# Nanobody variants against a DUF3892 domain-containing protein

The target was a DUF3892 domain-containing protein from Alkalibacterium.

Target sequence: MLLYATKIKMYPGCTDSLRCQDIESICLEGSNNKTYHLRETVHALLKYNPKTVAVKNEEKFFLEAATSPTGNPYVRTENHSKKSDPLLSLPRL

Starting nanobody, numbered sequentially along the chain: QLQLVESGGGLVQAGGSMRLSCAASRNVFYFGVGWHRQAPGKQRELVAKILLDLQDYADSVKGRFTISRDNTKNTVYLQMNSLKVEDTAVYYCAAERFNDEEGYWGQGTQVTVSS

The two are predicted to dock like this:
Amino acid sequence: MLLYATKIKMYPGCTDSLRCQDIESICLEGSNNKTYHLRETVHALLKYNPKTVAVKNEEKFFLEAATSPTGNPYVRTENHSKKSDPLLSLPRL
Amino acid sequence: QLQLVESGGGLVQAGGSMRLSCAASRNVFYFGVGWHRQAPGKQRELVAKILLDLQDYADSVKGRFTISRDNTKNTVYLQMNSLKVEDTAVYYCAAERFNDEEGYWGQGTQVTVSS
Repeated sequence: MLLYATKIKMYPGCTDSLRCQDIESICLEGSNNKTYHLRETVHALLKYNPKTVAVKNEEKFFLEAATSPTGNPYVRTENHSKKSDPLLSLPRL
Repeated sequence: QLQLVESGGGLVQAGGSMRLSCAASRNVFYFGVGWHRQAPGKQRELVAKILLDLQDYADSVKGRFTISRDNTKNTVYLQMNSLKVEDTAVYYCAAERFNDEEGYWGQGTQVTVSS
């Protein structure tokens, strides 16, 4: 079952941020429904299930679990440039 | 190790409803958990799958079956409504993660729909 990230919600005060670390939650879409999940939930999903979540774009970009320098869990695309992560191009709430 | 036990099968008349349960021996929230069925002489087919709270269904059961979970009980449910004789099969619960090379399977529960 492949899920797609379709929207992101940023932390308060971070609505224009270009850092994946500032993503609070992610809208995941399956074939029949979509739900929002906190970054910690998506991080844990990806630790056990790599390549199960992708960005819905021209090209498929898988998400990966990542950890900030201060030890906080977050998510980003695999093997992607730090300057233009496709996850950050998703619609924001 | 993960153990799965199906329950709730039995005999039901066409048009009736039935709920299957899949009890897991540990938390399965981060597993893809699915219901499969196999009628005599047919290949096993995926009926429904849940990952987190996201659901997927076979076309033959859309609008009639609902998969859900209760993580406090480590249990996944299949609510089956508007049952048809064609739904007669052994129903299996299966759980999988990408890092596990093989999925985990229950022993199955028989569902028989009579006309």

Structures and binding changes alike came from a model's prediction of each variant's interface, not from measurement.

Mutant 1. With Tyr30Phe + Leu54Ile + Gln55Thr applied, predicted binding stayed about level with the starting design, which remained the current lead. In CDR1, Phe30 kept the contacts with target Ala44, Leu45 and Asn49 but lost Thr41. In CDR2, Ile54 still lay against target Leu3 and Leu28, trading Asn33 and Lys34 for Gly30. Thr55 formed hydrogen bonds to target Asn32 and Asn33, which glutamine had only grazed. Gains and losses may have cancelled.

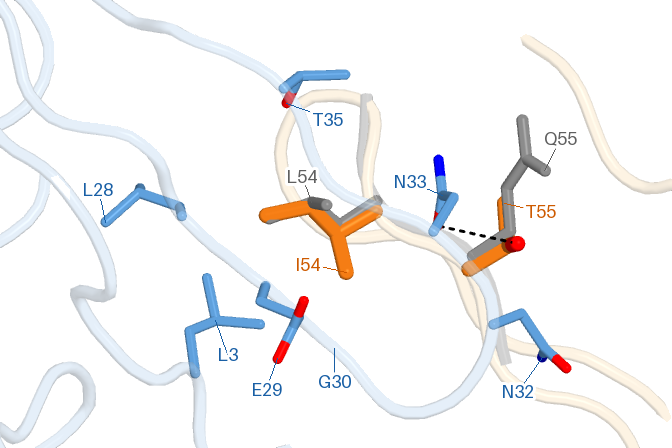
Leu54Ile + Gln55Thr near target Leu3, Leu28, Gly30, Asn32 and Asn33, with old side chains gray, new ones orange and target residues blue. Each close-up shows one of several predicted models, with close polar atoms joined by dashes; the text follows the consensus of the predictions, so the two can differ.

Mutant 2. Tyr57His, computed against the current lead, came out flat for binding and was not kept. Both rings sat at the edge of the CDR2 interface, just brushing target Asn32, which may explain why the swap mattered little. Elsewhere, binder Asn99 lost its hydrogen bond to the backbone of target Lys47.

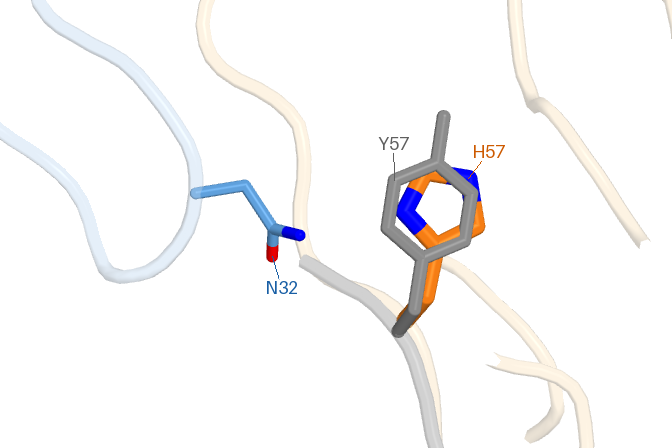
Tyr57His beside target Asn32.

Mutant 3. The bottom line on Asp53Thr was poorer predicted binding, and the lead stood. The backbone of Asp53 in CDR2 had hydrogen-bonded to target Asn33. Threonine bonded to target Thr35 instead, while binder Leu51 gained contact with target Met1. The new bond apparently did not make up for losing the old one, or for losing the carboxylate.

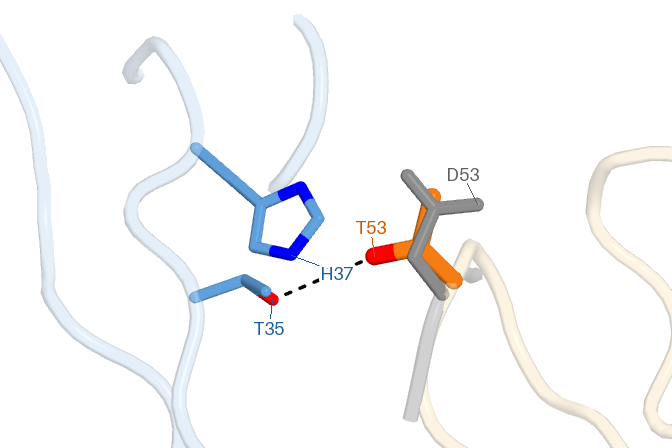
Asp53Thr with target Thr35 and His37.

Mutant 4. With Leu52Tyr applied, binding was predicted to be greatly reduced, and the mutation was dropped. Leu52 in CDR2 had rested against His37 on a target strand and Leu45 on the target helix. The mutant could not be placed reliably, so its contacts are unknown. A long, rigid aromatic side chain may be too large for the space between strand and helix.

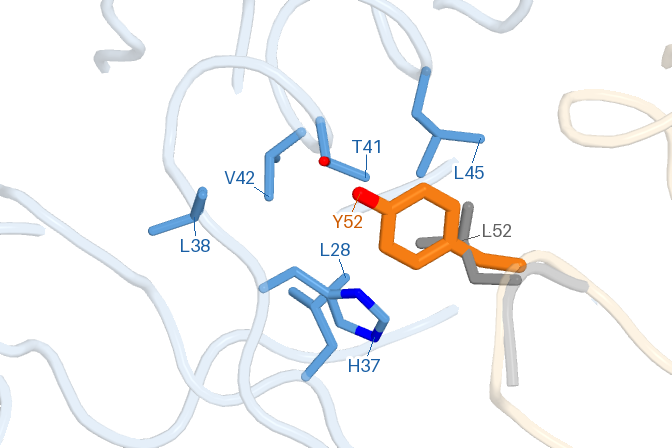
Leu52Tyr laid onto the earlier design's pose, among target Leu28, His37, Thr41 and Leu45.

Mutant 5. Computed against the current lead, Gln55Thr was positive for binding and became the new lead. Gln55 had only skimmed target Met1 and the loop from Ser31 to Asn33, whereas the backbone of Thr55 hydrogen-bonded to target Asn33. A short, β-branched side chain may hold CDR2 in a shape that suits this loop. The result also suggested that the other two mutations in mutant 1 had together offset a gain.

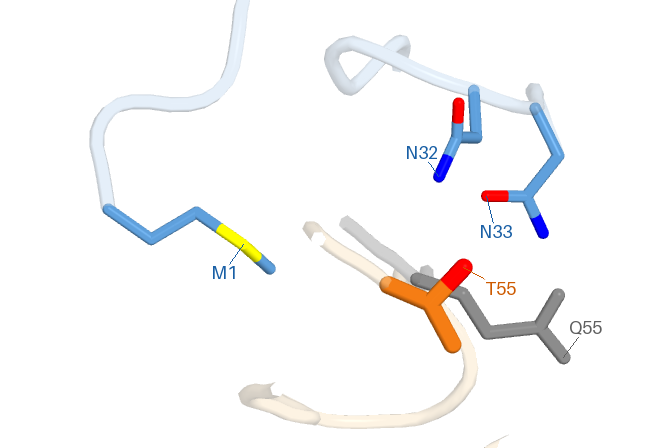
Gln55Thr with target Met1, Asn32 and Asn33.

Mutant 6. For Leu52Phe + Asn99Asp, the upshot was much poorer predicted binding, and neither mutation was kept. In the lead, Leu52 met target His37, Thr41 and Leu45, while Asn99 in CDR3 hardly reached target Tyr48 and Pro50. The mutant gave no dependable model of the complex. A second setback with a ring at position 52 fitted the idea of limited room, although the new charge at 99 could have contributed.

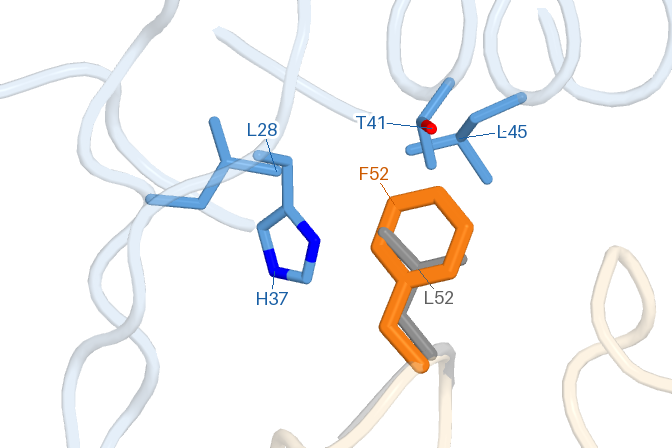
Leu52Phe among target Leu28, His37, Thr41 and Leu45.

Mutant 7. With Asp56Ser applied, modelled binding was reduced, leaving the lead unchanged. Asp56 in CDR2 had leaned on target Met1 and hydrogen-bonded to target Ser31. Serine made only glancing contact with either, though binder Leu51 picked up target Met1. The shorter, neutral side chain probably lacked the reach to replace the carboxylate.

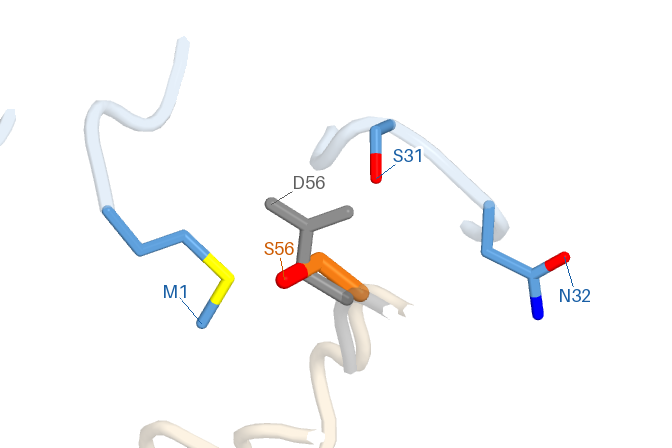
Asp56Ser near target Met1, Ser31 and Asn32.

Mutant 8. Leu51Asp + Phe98Leu, computed against the current lead, was strongly negative for binding and was set aside. Leu51 in CDR2 had covered target Leu3 and Leu45. Phe98 in CDR3 had lain along target Asn49, Pro50 and Thr52, with its backbone bonded to that asparagine. The mutant's placement was uncertain. Burying a carboxylate against two leucines would plausibly be costly, but neither mutation was tried alone.

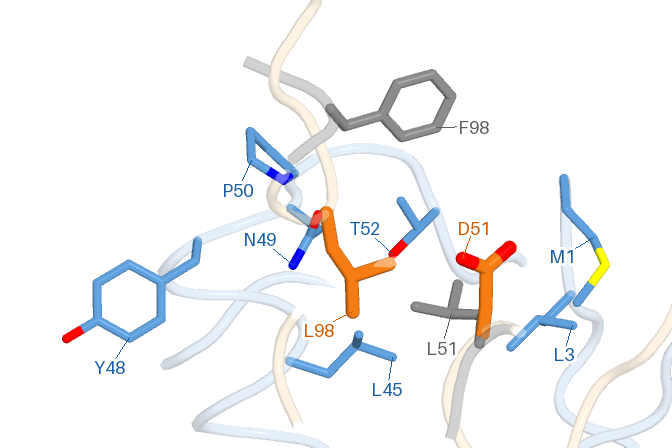
Leu51Asp + Phe98Leu laid onto the earlier design's pose, near target Leu3, Leu45, Asn49, Pro50 and Thr52.

Mutant 9. The bottom line on Tyr57Thr + Phe98Tyr was improved predicted binding, and both joined Thr55 in the new lead. Thr57 hydrogen-bonded to target Asn32, against which the tyrosine ring had rested. Tyr98 kept target Pro50 but left Asn49 and Thr52 for target Tyr48, both packing against it and pairing with it backbone to backbone. Binder Thr55 gained a similar main-chain bond with target Asn32. The added hydrogen bonds may explain the gain, though each mutation's share is unknown.

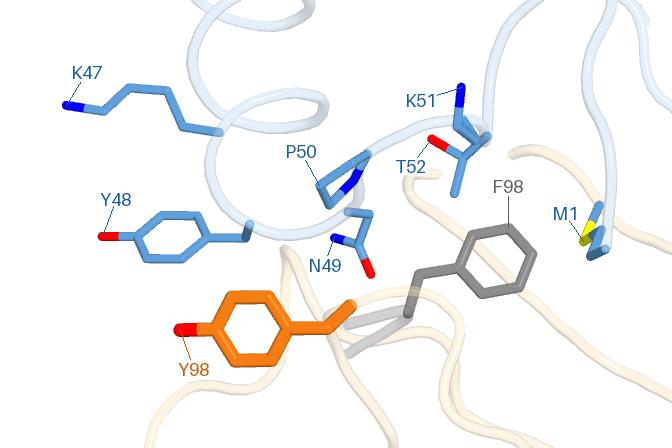
Phe98Tyr beside target Met1 and the stretch from Lys47 to Thr52.

Mutant 10. With Phe29Val + Tyr30Asn + Leu54Glu applied, expected binding fell sharply, and the lead was retained. Binder Phe29 had been peripheral, but Tyr30 had covered Ala44, Leu45 and Tyr48 on the target helix. Binder Leu54 had nestled among target Leu3, Leu28, Glu29, Asn33 and Lys34. No trustworthy arrangement emerged for the mutant. Polar replacements at two largely hydrophobic contacts were a likely cause, but the three effects could not be separated.

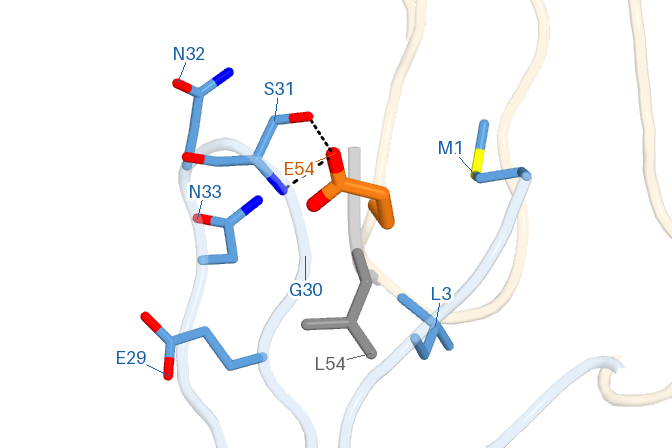
Leu54Glu near target Met1, Leu3 and the stretch from Glu29 to Asn33.

Mutant 11. Computed against the current lead, Thr57Tyr + Tyr98Gly + Asn99Pro was positive for binding and took over as lead. The restored Tyr57 rested on target Asn32 in place of threonine's hydrogen bond. Gly98 gave up target Tyr48 and Pro50 and only brushed Asn49, while Pro99 settled against target Thr52 where asparagine had made little contact. Binder Phe31 now reached target Tyr48 and Asn49, and binder Leu51 reached target Met1. Binder Leu51 and Leu52 both left target Leu45, and binder Arg97 left target Tyr48. Flexible glycine next to rigid proline may have reshaped CDR3 and let the nanobody sit differently, though no single mutation could be credited.

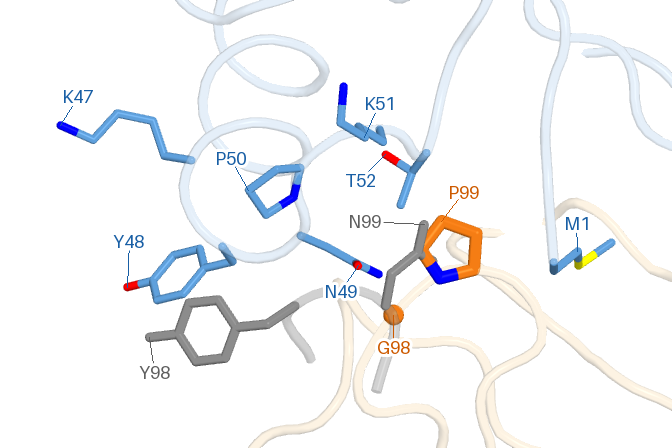
Tyr98Gly + Asn99Pro beside target Met1 and the stretch from Lys47 to Thr52.

Mutant 12. For Lys49Leu, the result was far poorer predicted binding, and it was not carried forward. Binder Lys49 in CDR2 had packed against target Met1, and the mutant could not be positioned with confidence. That single contact did not explain so large a loss. Lysine's length, flexibility or charge may be needed to support this part of the binding surface.

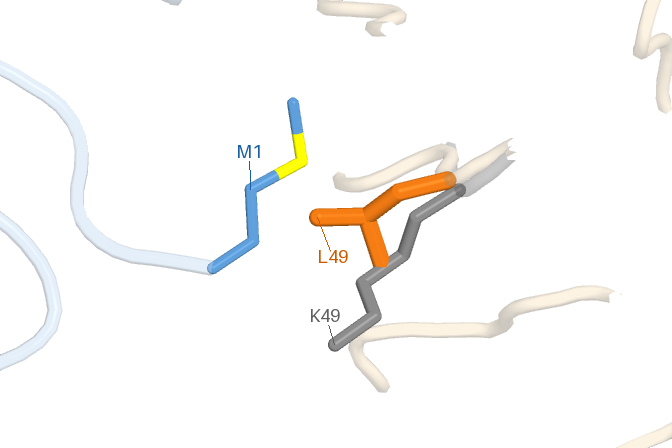
Lys49Leu laid onto the earlier design's pose, beside target Met1.

Mutant 13. With Leu54Gln applied, predicted binding was reduced, so leucine stayed. Glutamine kept target Leu3 and Asn33, exchanged Leu28, Glu29 and Lys34 for Met1 and Gly30, and hydrogen-bonded to the target backbone at Ser31, Asn32 and Asn33. Several other contacts shifted, with binder Phe31 losing target Asn49 and binder Leu52 losing target Thr41. A buried amide must give up its bonds to water, so the new hydrogen bonds were probably worth less than leucine's hydrophobic fit.

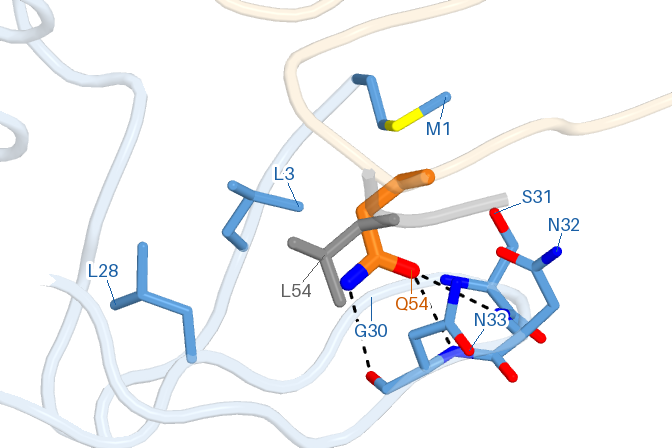
Leu54Gln among target Met1, Leu3, Leu28 and the loop from Gly30 to Asn33.

Mutant 14. Asp100Gly, computed against the current lead, was negative for binding and was dropped. Asp100 in CDR3 had hydrogen-bonded to the backbone of target Met1, which glycine scarcely touched. Binder Phe31 lost target Tyr48 and Asn49, binder Leu51 moved from target Met1 to Leu45, and the backbone of binder Gly98 gained a bond to target Asn49. The aspartate may anchor the target's N-terminus and thereby steady the wider interface.

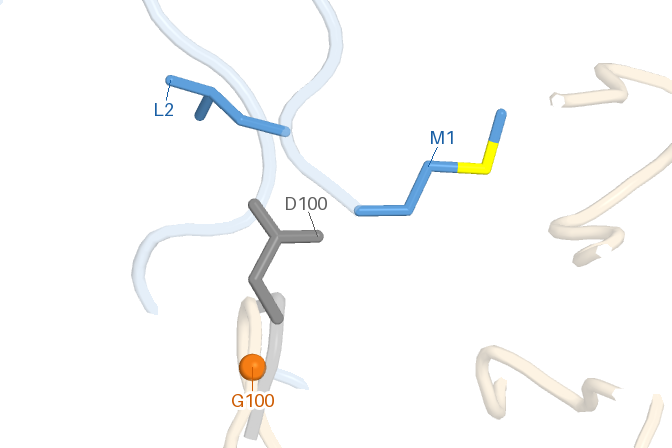
Asp100Gly with target Met1 and Leu2.

Mutant 15. The bottom line on Tyr30Leu + Glu96Met was much weaker modelled binding, and the lead held. Leu30 kept the contacts with target Ala44, Leu45 and Asn49 but missed Tyr48. Glu96 in CDR3 had packed against target Met1 and bonded to its backbone, whereas Met96 merely grazed target Asn49. Binder Phe31 again lost its two contacts, and binder Leu51 lost target Met1. Thinner cover of the helix, release of the N-terminus or both could account for the drop.

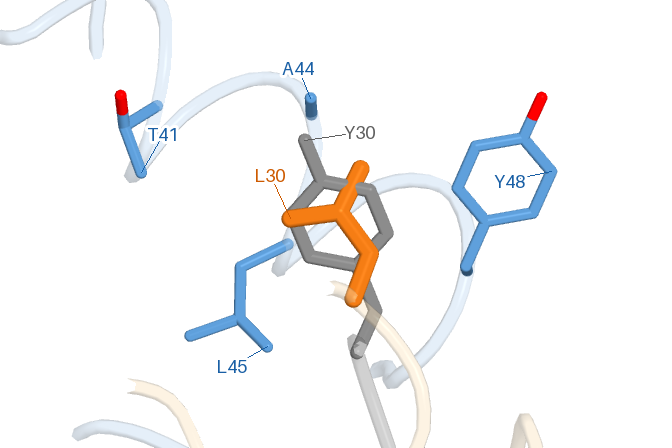
Tyr30Leu against target Thr41, Ala44, Leu45 and Tyr48.

Mutant 16. With Glu96Asp + Gly98Ser + Asp100Glu applied, binding was predicted to be greatly reduced, and none of the three was kept. Both acidic positions lost their hydrogen bonds to target Met1, while Ser98 bonded to the backbone of target Pro50. Binder Asp56 gained contact with target Met1 as binder Leu51 lost it, and binder Phe31 came away from target Tyr48 and Asn49. Because charge was conserved, side-chain length or the loop shape allowed by glycine probably mattered.

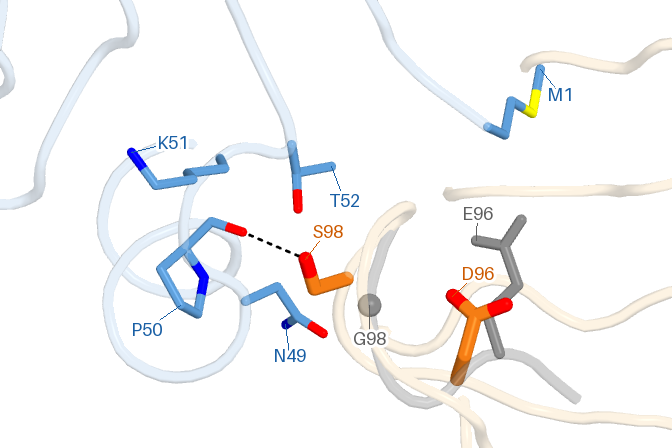
Glu96Asp + Gly98Ser near target Met1 and the loop from Asn49 to Thr52.

Mutant 17. Computed against the current lead, Phe31Glu + Asp53Tyr + Tyr57Gln was strongly negative for binding and was not adopted. Glu31 in CDR1 lost the ring's packing against target Tyr48 and Asn49. Tyr53 kept the backbone bond to target Asn33, but not the hydrogen bonds that aspartate made to target Thr35 and His37 in this lead. Gln57 only skimmed target Asn32, where tyrosine had packed. Binder Leu52, Thr55 and Glu96 each lost a contact too, so the cost may have been spread over several sites.

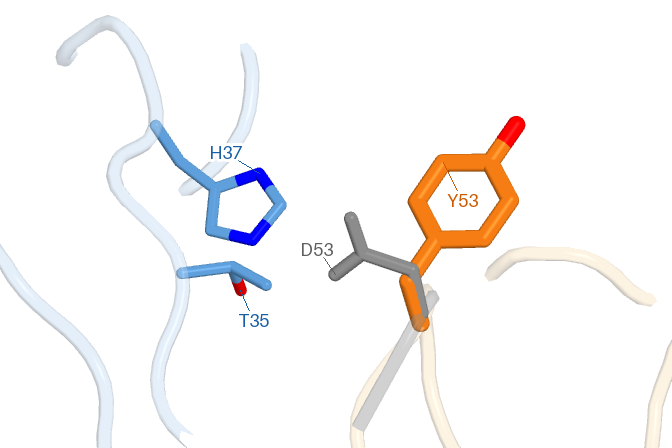
Asp53Tyr with target Thr35 and His37.

The best design overall was mutant 11, which differed from the start by Gln55Thr + Phe98Gly + Asn99Pro. It was predicted to bind far better than the start, and its interface was modelled with confidence.

Final sequence: QLQLVESGGGLVQAGGSMRLSCAASRNVFYFGVGWHRQAPGKQRELVAKILLDLTDYADSVKGRFTISRDNTKNTVYLQMNSLKVEDTAVYYCAAERGPDEEGYWGQGTQVTVSS

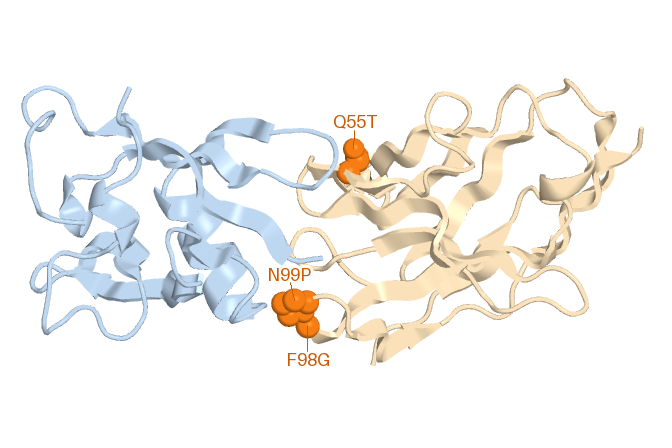
The whole final complex, with the target pale blue, the nanobody pale orange and the side chains that differ from the start as orange spheres.

The predictions favored a binder with medium-sized hydrophobic side chains in CDR2: Leu51 on target Met1 and Leu3, Leu52 on target His37 and Thr41, and Leu54 on target Leu3 and Leu28. Beside them, the short polar Asp53, Thr55 and Asp56 hydrogen-bonded to the target's Ser31 to Asn33 loop, Thr35 and His37, while binder position 57 was more tolerant. Aromatic Tyr30 and Phe31 in CDR1 covered the target helix around Tyr48. Binder Lys49, Glu96 and Asp100 held target Met1, with the Gly98 and Pro99 pair possibly shaping CDR3 for that grip.

The predictions argued against aromatic bulk at binder position 52, polar residues at 54, and replacing Lys49, Asp53, Asp56 or Asp100. On the weaker evidence of combined mutations, they also disfavored a negative charge at 31 or 51, loss of the ring at 30, and changing the lengths of the two CDR3 acids that meet the target's N-terminus.